# Antibody designs against Salmonella paratyphi A YdgT

The antibody covered a mostly helical surface of the transcription modulator YdgT, where acidic and basic side chains lay among aromatic and aliphatic ones.

Target sequence: MTVQDYLLKFRKISSLESLEKLFDHLNYTLTDDMDIVNMYRAADHRRAELVSGGRLFDVGQVPQSVWRYVQ

Starting Fv, the first incumbent: VH: QITLKESGPTLVKPTQTLTLTCTFSGFSLSLSRVIFSWIRQPPGKALEWLASIFGSDNKHYNPSLKSRLTVTKDTSKNQVVLTMTNMDPVDTATYYCARNGHFGLAYWGQGTLVTVSS VL: DIQMTQSPSSLSTSVGDRVTITCRASQDIYNLLAWYQQKPGKAPKLLIYDASKLQSGVASRFSGSGSGTDFTFTISSLQPEDVATYFCQQGRVRHFTFGQGTKLEIK

This is the structural model for those sequences.
Amino acid sequence: MTVQDYLLKFRKISSLESLEKLFDHLNYTLTDDMDIVNMYRAADHRRAELVSGGRLFDVGQVPQSVWRYVQ
Amino acid sequence: QITLKESGPTLVKPTQTLTLTCTFSGFSLSLSRVIFSWIRQPPGKALEWLASIFGSDNKHYNPSLKSRLTVTKDTSKNQVVLTMTNMDPVDTATYYCARNGHFGLAYWGQGTLVTVSS
Amino acid sequence: DIQMTQSPSSLSTSVGDRVTITCRASQDIYNLLAWYQQKPGKAPKLLIYDASKLQSGVASRFSGSGSGTDFTFTISSLQPEDVATYFCQQGRVRHFTFGQGTKLEIK
Repeated sequence: MTVQDYLLKFRKISSLESLEKLFDHLNYTLTDDMDIVNMYRAADHRRAELVSGGRLFDVGQVPQSVWRYVQ
Repeated sequence: QITLKESGPTLVKPTQTLTLTCTFSGFSLSLSRVIFSWIRQPPGKALEWLASIFGSDNKHYNPSLKSRLTVTKDTSKNQVVLTMTNMDPVDTATYYCARNGHFGLAYWGQGTLVTVSS
Repeated sequence: DIQMTQSPSSLSTSVGDRVTITCRASQDIYNLLAWYQQKPGKAPKLLIYDASKLQSGVASRFSGSGSGTDFTFTISSLQPEDVATYFCQQGRVRHFTFGQGTKLEIK
């Protein structure tokens, strides 16, 4: 699955708490290295959206100023 | 501000077990996205990845060294611990702890030199 | 394992010169390549991620390109403070491997 595919899954979630539950589940169940990389990037992208008041960004277009709020 | 610092002995004798601690601040190990790594560098040589531990407690080891390595975390102390058994003079290196950013290993400790000699 | 072969192993050039370092992966790593700078006695510093993207706070004279197995790191105009060893790293999350490094010196 691509970054975009995982991002669409994470976009069904509106809270960081629920996002971290899905992330933890995927982190334990995925075995393919590229799926894991793409999932991590989509999760970080969705974390950035949620800390921006739910603003949506295209993949690769999260402003650098927003990344400062994602740990 | 995210910071990491390695601590432990600077001199060990051959066959002894090395225990290194990385103490960090500015984030929580309970964050599932965090990947914490131990990396070493013999003097004048390339970096060698040793082990990683995820916020999910998944652990991965360098296959050539896995029988000698254990990585654990203590979330309450903000610490990650590396244990390496049966030390040998060829294991003399600077040992780093590092953490992922959003991309790559963005946060590094200053490193600690461990000398293995009689 | 994905082996990273870096060249040259050392390079001596003049301030203001263009510097080029290459890295080759033993298998396809897409764009999952990072470049690090390491000065003597210091930890590595991340410069470039995803083959071509500049890390925050890194000078614009540093750049990277490539995908698949062949990657290039460039310093457009060498500065005295750029004397260091440079490493590539494949960015898969479970098994990290580094290039052997390129020592960069000024003539």

Nothing was measured in a laboratory: every structure and outcome came from computational prediction. Binder residues are marked VH or VL and numbered sequentially along each chain; unmarked residues belong to the target.

1. The replacements VH N58→Q, VH G101→F and VL R92→L left predicted binding essentially unchanged. VH Q58, in CDR-H2, reached the backbone of N27 with a hydrogen bond, but VH F101 only grazed W67 and V70, and VL L92 stayed peripheral. The pose shifted, and VL R94 lost its salt bridge to D33. The starting Fv remained the incumbent.

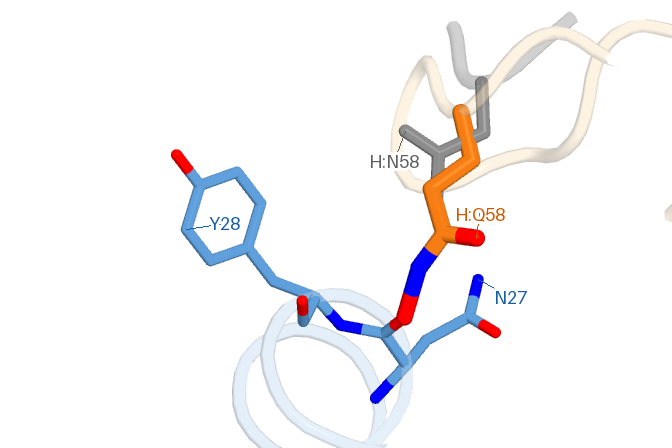
VH N58→Q beside N27 and Y28, with the old side chain gray, the new one orange and target residues blue. Here and below, any dashes link polar atoms that lie close in one sampled model; the text follows the consensus of the predictions, so the two can differ.

2. With VH R33→S, VH G101→F and VL R92→L, the design was predicted to bind more tightly and became the incumbent. The CDR-H1 arginine had formed a salt bridge with D44 but lay close to the like-charged R47. Serine hydrogen-bonded to R47 instead, and in the shifted pose VH F101, in CDR-H3, settled against W67 and Q71. Design 1 shared the other two replacements, which suggested that the serine mattered in this setting, perhaps by letting the loops reseat.

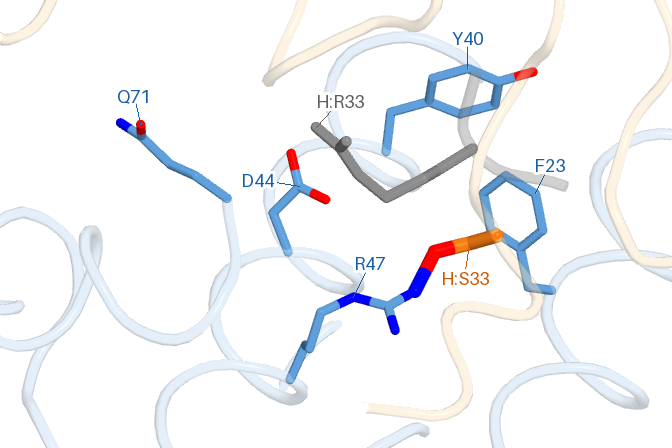
VH R33→S with F23, Y40, D44, R47 and Q71.

3. Predicted affinity hardly moved with VH N58→Q, VH G104→E and VL L32→V, and none was kept. VL V32 added M34 to the leucine's contact with V37, but VH E104 formed no salt bridge with nearby R41, and VH Q58 found no lasting partner. The pose moved, taking VH F54 off F23 and N27.

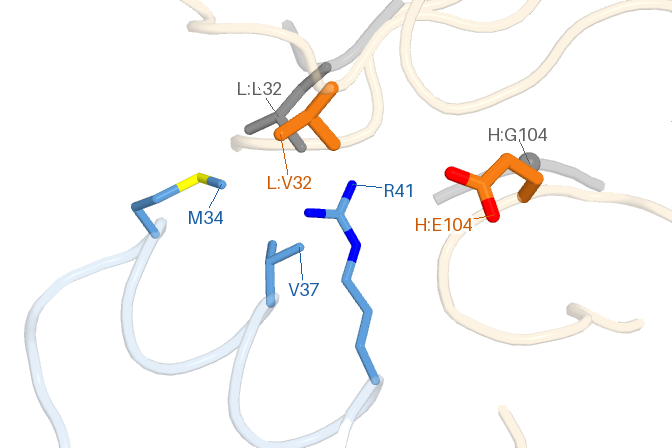
VL L32→V and VH G104→E near M34, V37 and R41, with the old binder overlaid on the new pose.

4. VH Y107→L, VL L32→W and VL R94→Y were together predicted to be very harmful and were discarded. In the incumbent, VH Y107 had hydrogen-bonded to Q71, VL L32 had rested on V37, and VL R94 had bonded to the N27 backbone. The new complex could not be modelled reliably, so its contacts offered no explanation.

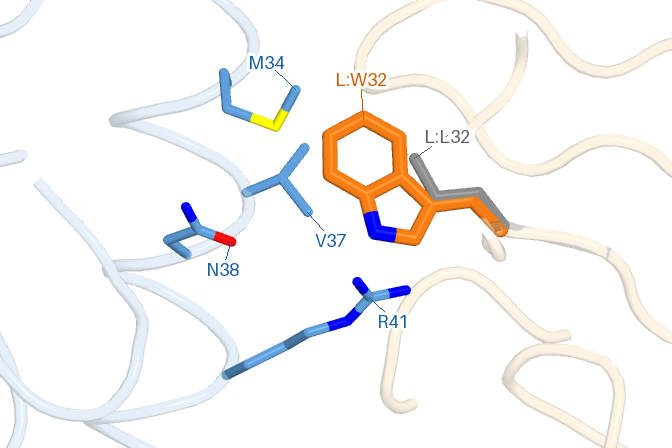
VL L32→W near M34, V37, N38 and R41, with the old binder overlaid on the new pose.

5. Combining VH S33→L, VH F54→V, VH H102→N and VH Y107→T gave about the same predicted affinity, so the incumbent stood. VH L33 exchanged the hydrogen bond to R47 for packing against L19, E20, F23 and R47, while VH V54 kept F23 and traded N27 for Y40. VH N102 lost W67 and VH T107 lost Q71, which may have cancelled the added packing.

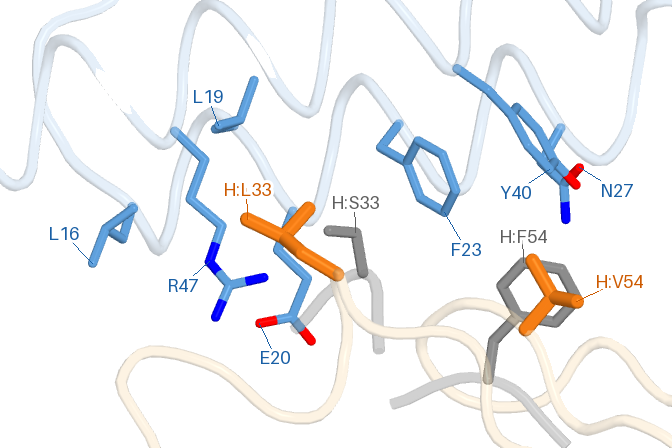
VH S33→L and VH F54→V among L19, E20, F23, N27, Y40 and R47.

6. VH V34→I, VH N58→Q and VL L32→V improved predicted binding, and all three were carried forward. Where asparagine had only brushed the target, the longer VH Q58 hydrogen-bonded to N27 and lay against N27 and Y28. VL V32 kept V37, and VH L31 and VH S32 engaged E20. VH I34 made no stable contact, but since design 3 shared the other two replacements, it may have helped indirectly by positioning CDR-H1.

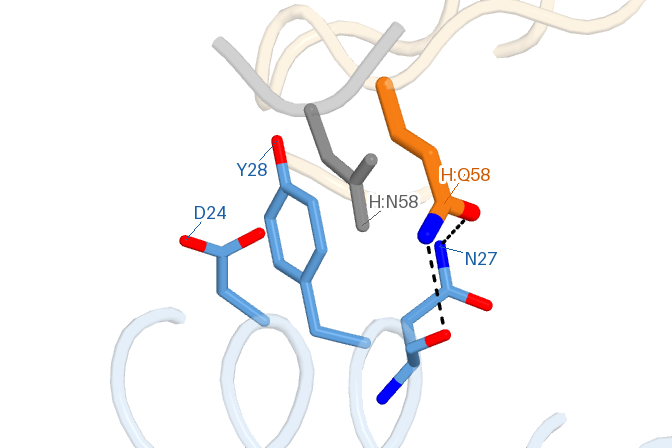
VH N58→Q with D24, N27 and Y28.

7. The design carrying VH S32→D, VH F101→L and VL R94→L was predicted to bind far more weakly and was dropped. VH S32 had hydrogen-bonded to E20, whereas aspartate scarcely reached it, plausibly through charge repulsion. VH L101 lost the ring's packing on W67 and Q71, and VL L94 touched Y40 but could not replace the arginine's bonds to the N27 and L30 backbones. No single loss was isolated as the cause.

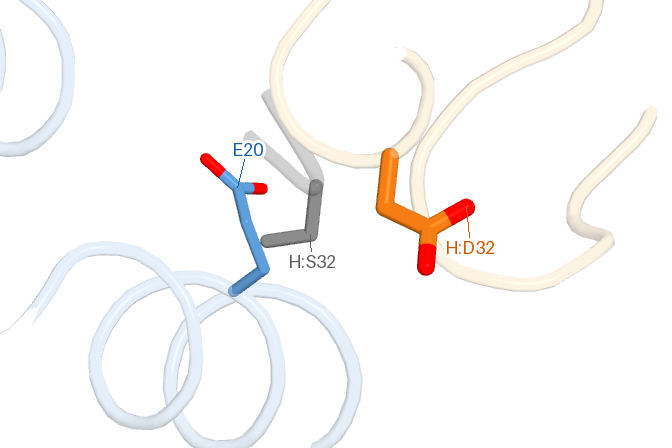
VH S32→D beside E20, with the old binder overlaid on the new pose.

8. VH S33→R, VH Q58→N and VL L92→Y were predicted to be harmless as a group, but did not displace the incumbent. The arginine regained its D44 salt bridge, and VL Y92 covered D33 and V37 more fully than leucine had. VH N58 kept the N27 hydrogen bond without the packing, and several E20 contacts disappeared. Serine was apparently not essential at VH position 33.

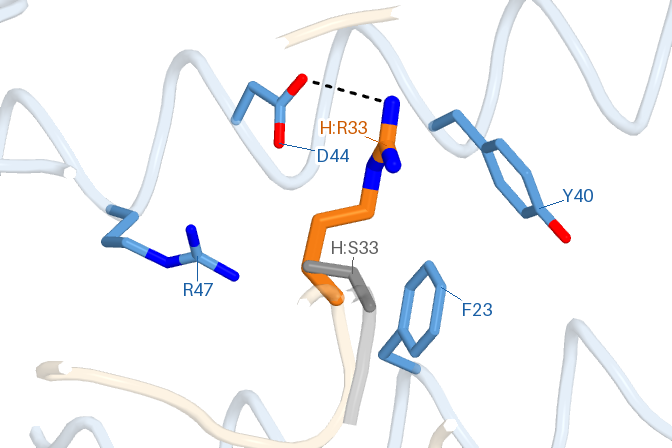
VH S33→R with F23, Y40, D44 and R47.

9. After VH F54→H, VH G55→N, VH F101→G and VL Y30→S, predicted binding was about unchanged, and the incumbent stayed. VH H54 replaced packing on Y40 with hydrogen bonds to N27 and Y40, possibly offsetting the loss of VH F101 from W67 and Q71. VL S30 met M34 as tyrosine had, and VH N55 had no persistent contact.

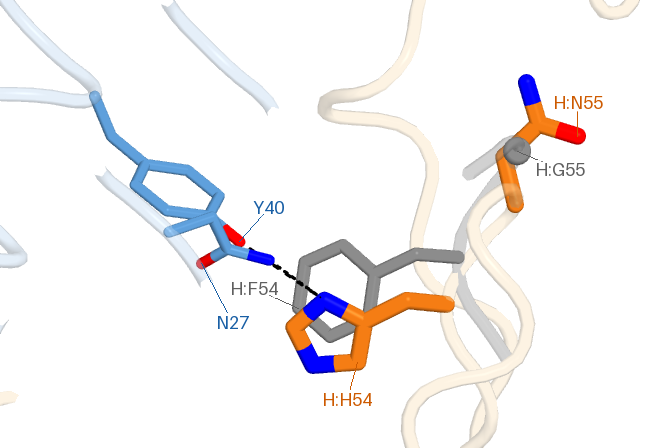
VH F54→H and VH G55→N near N27 and Y40.

10. VH L31→K, VH S33→Y, VH S56→Y and VL N31→W lowered predicted affinity sharply and were not retained. The tyrosines found packing, VH Y33 on L16, E17 and E20 and VH Y56 on K21 and D24, but the pose shifted. VH K31 made no lasting contact, VH S32 lost its bonds to E20, and VL W31 gave up a hydrogen bond to R41. The added bulk may have displaced these polar contacts.

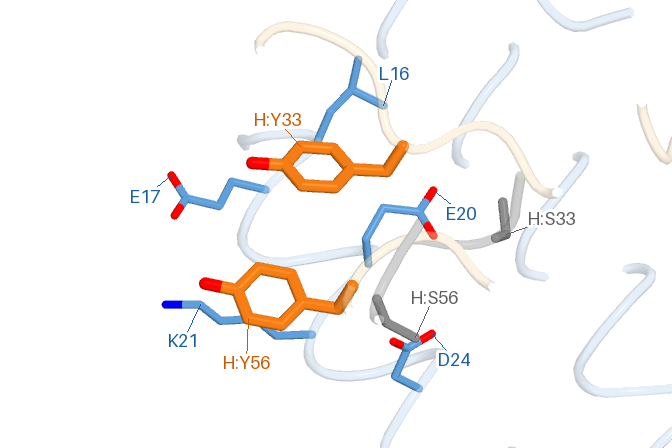
VH S33→Y and VH S56→Y near L16, E17, E20, K21 and D24, with the old binder overlaid on the new pose.

11. With VH F54→H, VH F101→G and VL Y30→S, predicted binding was greatly reduced, leaving the incumbent in place. Glycine again forfeited W67 and Q71, VH H54 bonded only to N27, and the shifted pose shed E20 contacts, although VL S30 gained a bond to R41. Only the absence of VH N55 separated this from design 9. That residue had held no target contact, so its benefit was presumably indirect.

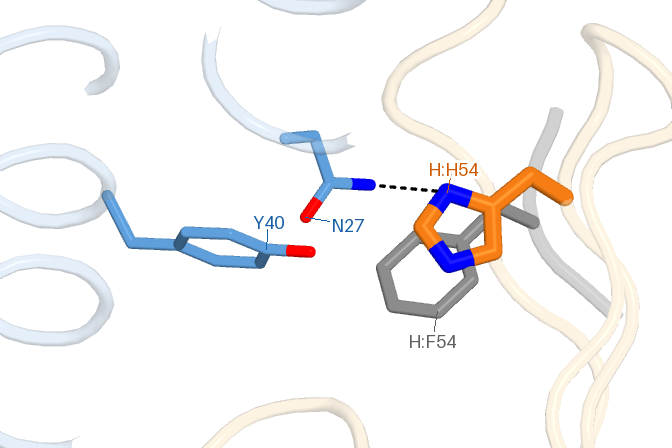
VH F54→H beside N27 and Y40.

12. VH L31→T, VH F54→S, VL Y30→S and VL N31→D made little difference to predicted affinity and were set aside. VL D31 turned a hydrogen bond with R41 into a salt bridge, perhaps compensating for VH S54 losing Y40. VH T31 lay against R47 instead of E20, and VL S30 retained M34.

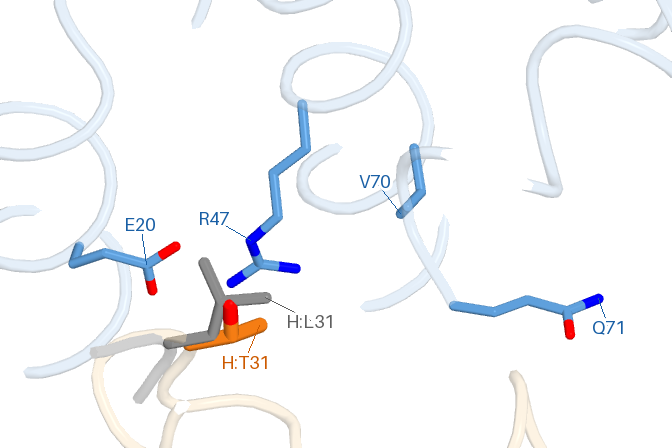
VH L31→T with E20, R47, V70 and Q71.

13. VH H102→S, VL Y30→S, VL V93→T and VL F96→Y gave higher predicted affinity and a new incumbent. The histidine had contacted D44 and W67. The smaller VH S102 fitted against Y40, R41 and D44, bonding to D44 through both backbone and side chain. As the pose shifted, VL V32 and VL L92 joined VL S30 on M34, while VL T93 only skimmed D33 and VL Y96 only skimmed Y40. The serine's fit was a plausible cause, though it was not tested alone.

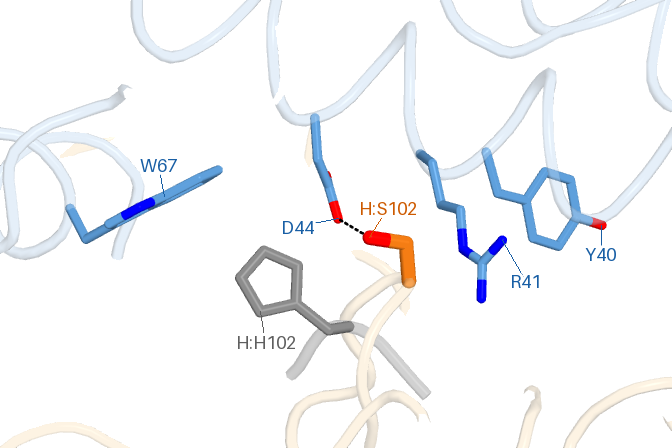
VH H102→S with Y40, R41, D44 and W67.

14. The combination of VH F54→H, VH F101→G, VL T93→V and VL Y96→F was predicted to bind much more weakly and was rejected. VH H54 kept F23 but lost N27 and Y40, and VH G101 abandoned V70 and Q71. VH I2 and VH Y107 also lost interactions with Q71. VL V93 regained D33 and VL F96 lost only a marginal contact, so the VH replacements seemed the likelier cause.

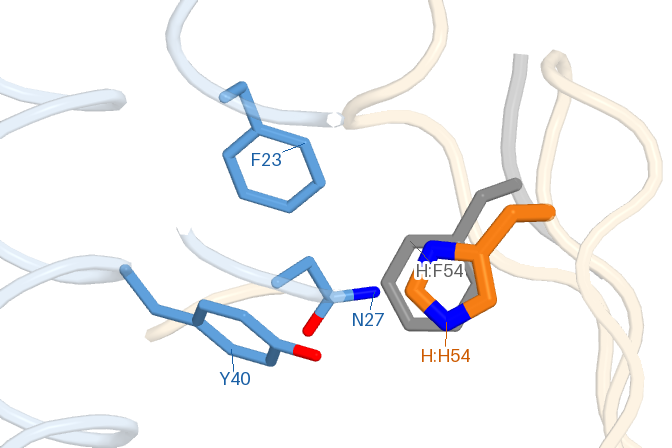
VH F54→H with F23, N27 and Y40.

Design 13 was the best overall, with a confidently modelled interface and far higher predicted affinity than the start. It accumulated VH R33→S, V34→I, N58→Q, G101→F and H102→S in the heavy chain, and VL Y30→S, L32→V, R92→L, V93→T and F96→Y in the light chain.

Final sequence: VH: QITLKESGPTLVKPTQTLTLTCTFSGFSLSLSSIIFSWIRQPPGKALEWLASIFGSDQKHYNPSLKSRLTVTKDTSKNQVVLTMTNMDPVDTATYYCARNFSFGLAYWGQGTLVTVSS VL: DIQMTQSPSSLSTSVGDRVTITCRASQDISNVLAWYQQKPGKAPKLLIYDASKLQSGVASRFSGSGSGTDFTFTISSLQPEDVATYFCQQGLTRHYTFGQGTKLEIK

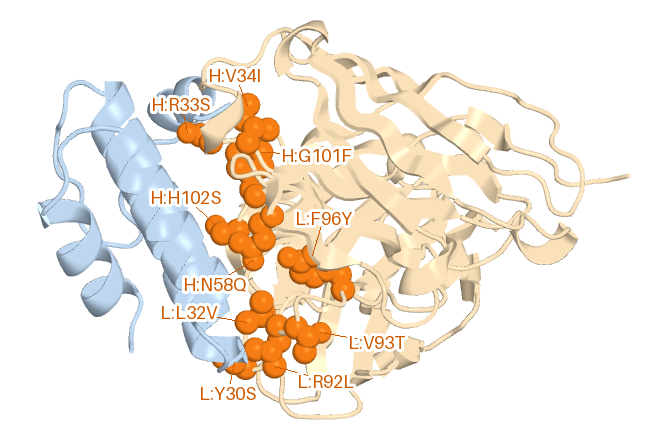
The whole final complex, with the target pale blue, the binder pale orange and side chains that differ from the start as orange spheres.

The predictions favored aromatic packing at two sites: VH F54 on F23, N27 and Y40, and VH F101 on V70 and Q71. They favored small hydrogen-bond donors opposite the acids, with VH S33 at E20, VH S56 at D24 and VH S102 at D44, and the longer reach of VH Q58 and VL R94 at N27. Aliphatic VL V32 and VL L92 suited the M34 patch, while VL N31 and VL D50 paired with R41. Because replacements came in groups, these preferences remained inferences. The predictions disfavored combinations that put an acid opposite E20, introduced several bulky rings or removed VL R94, and most of those that removed VH F101.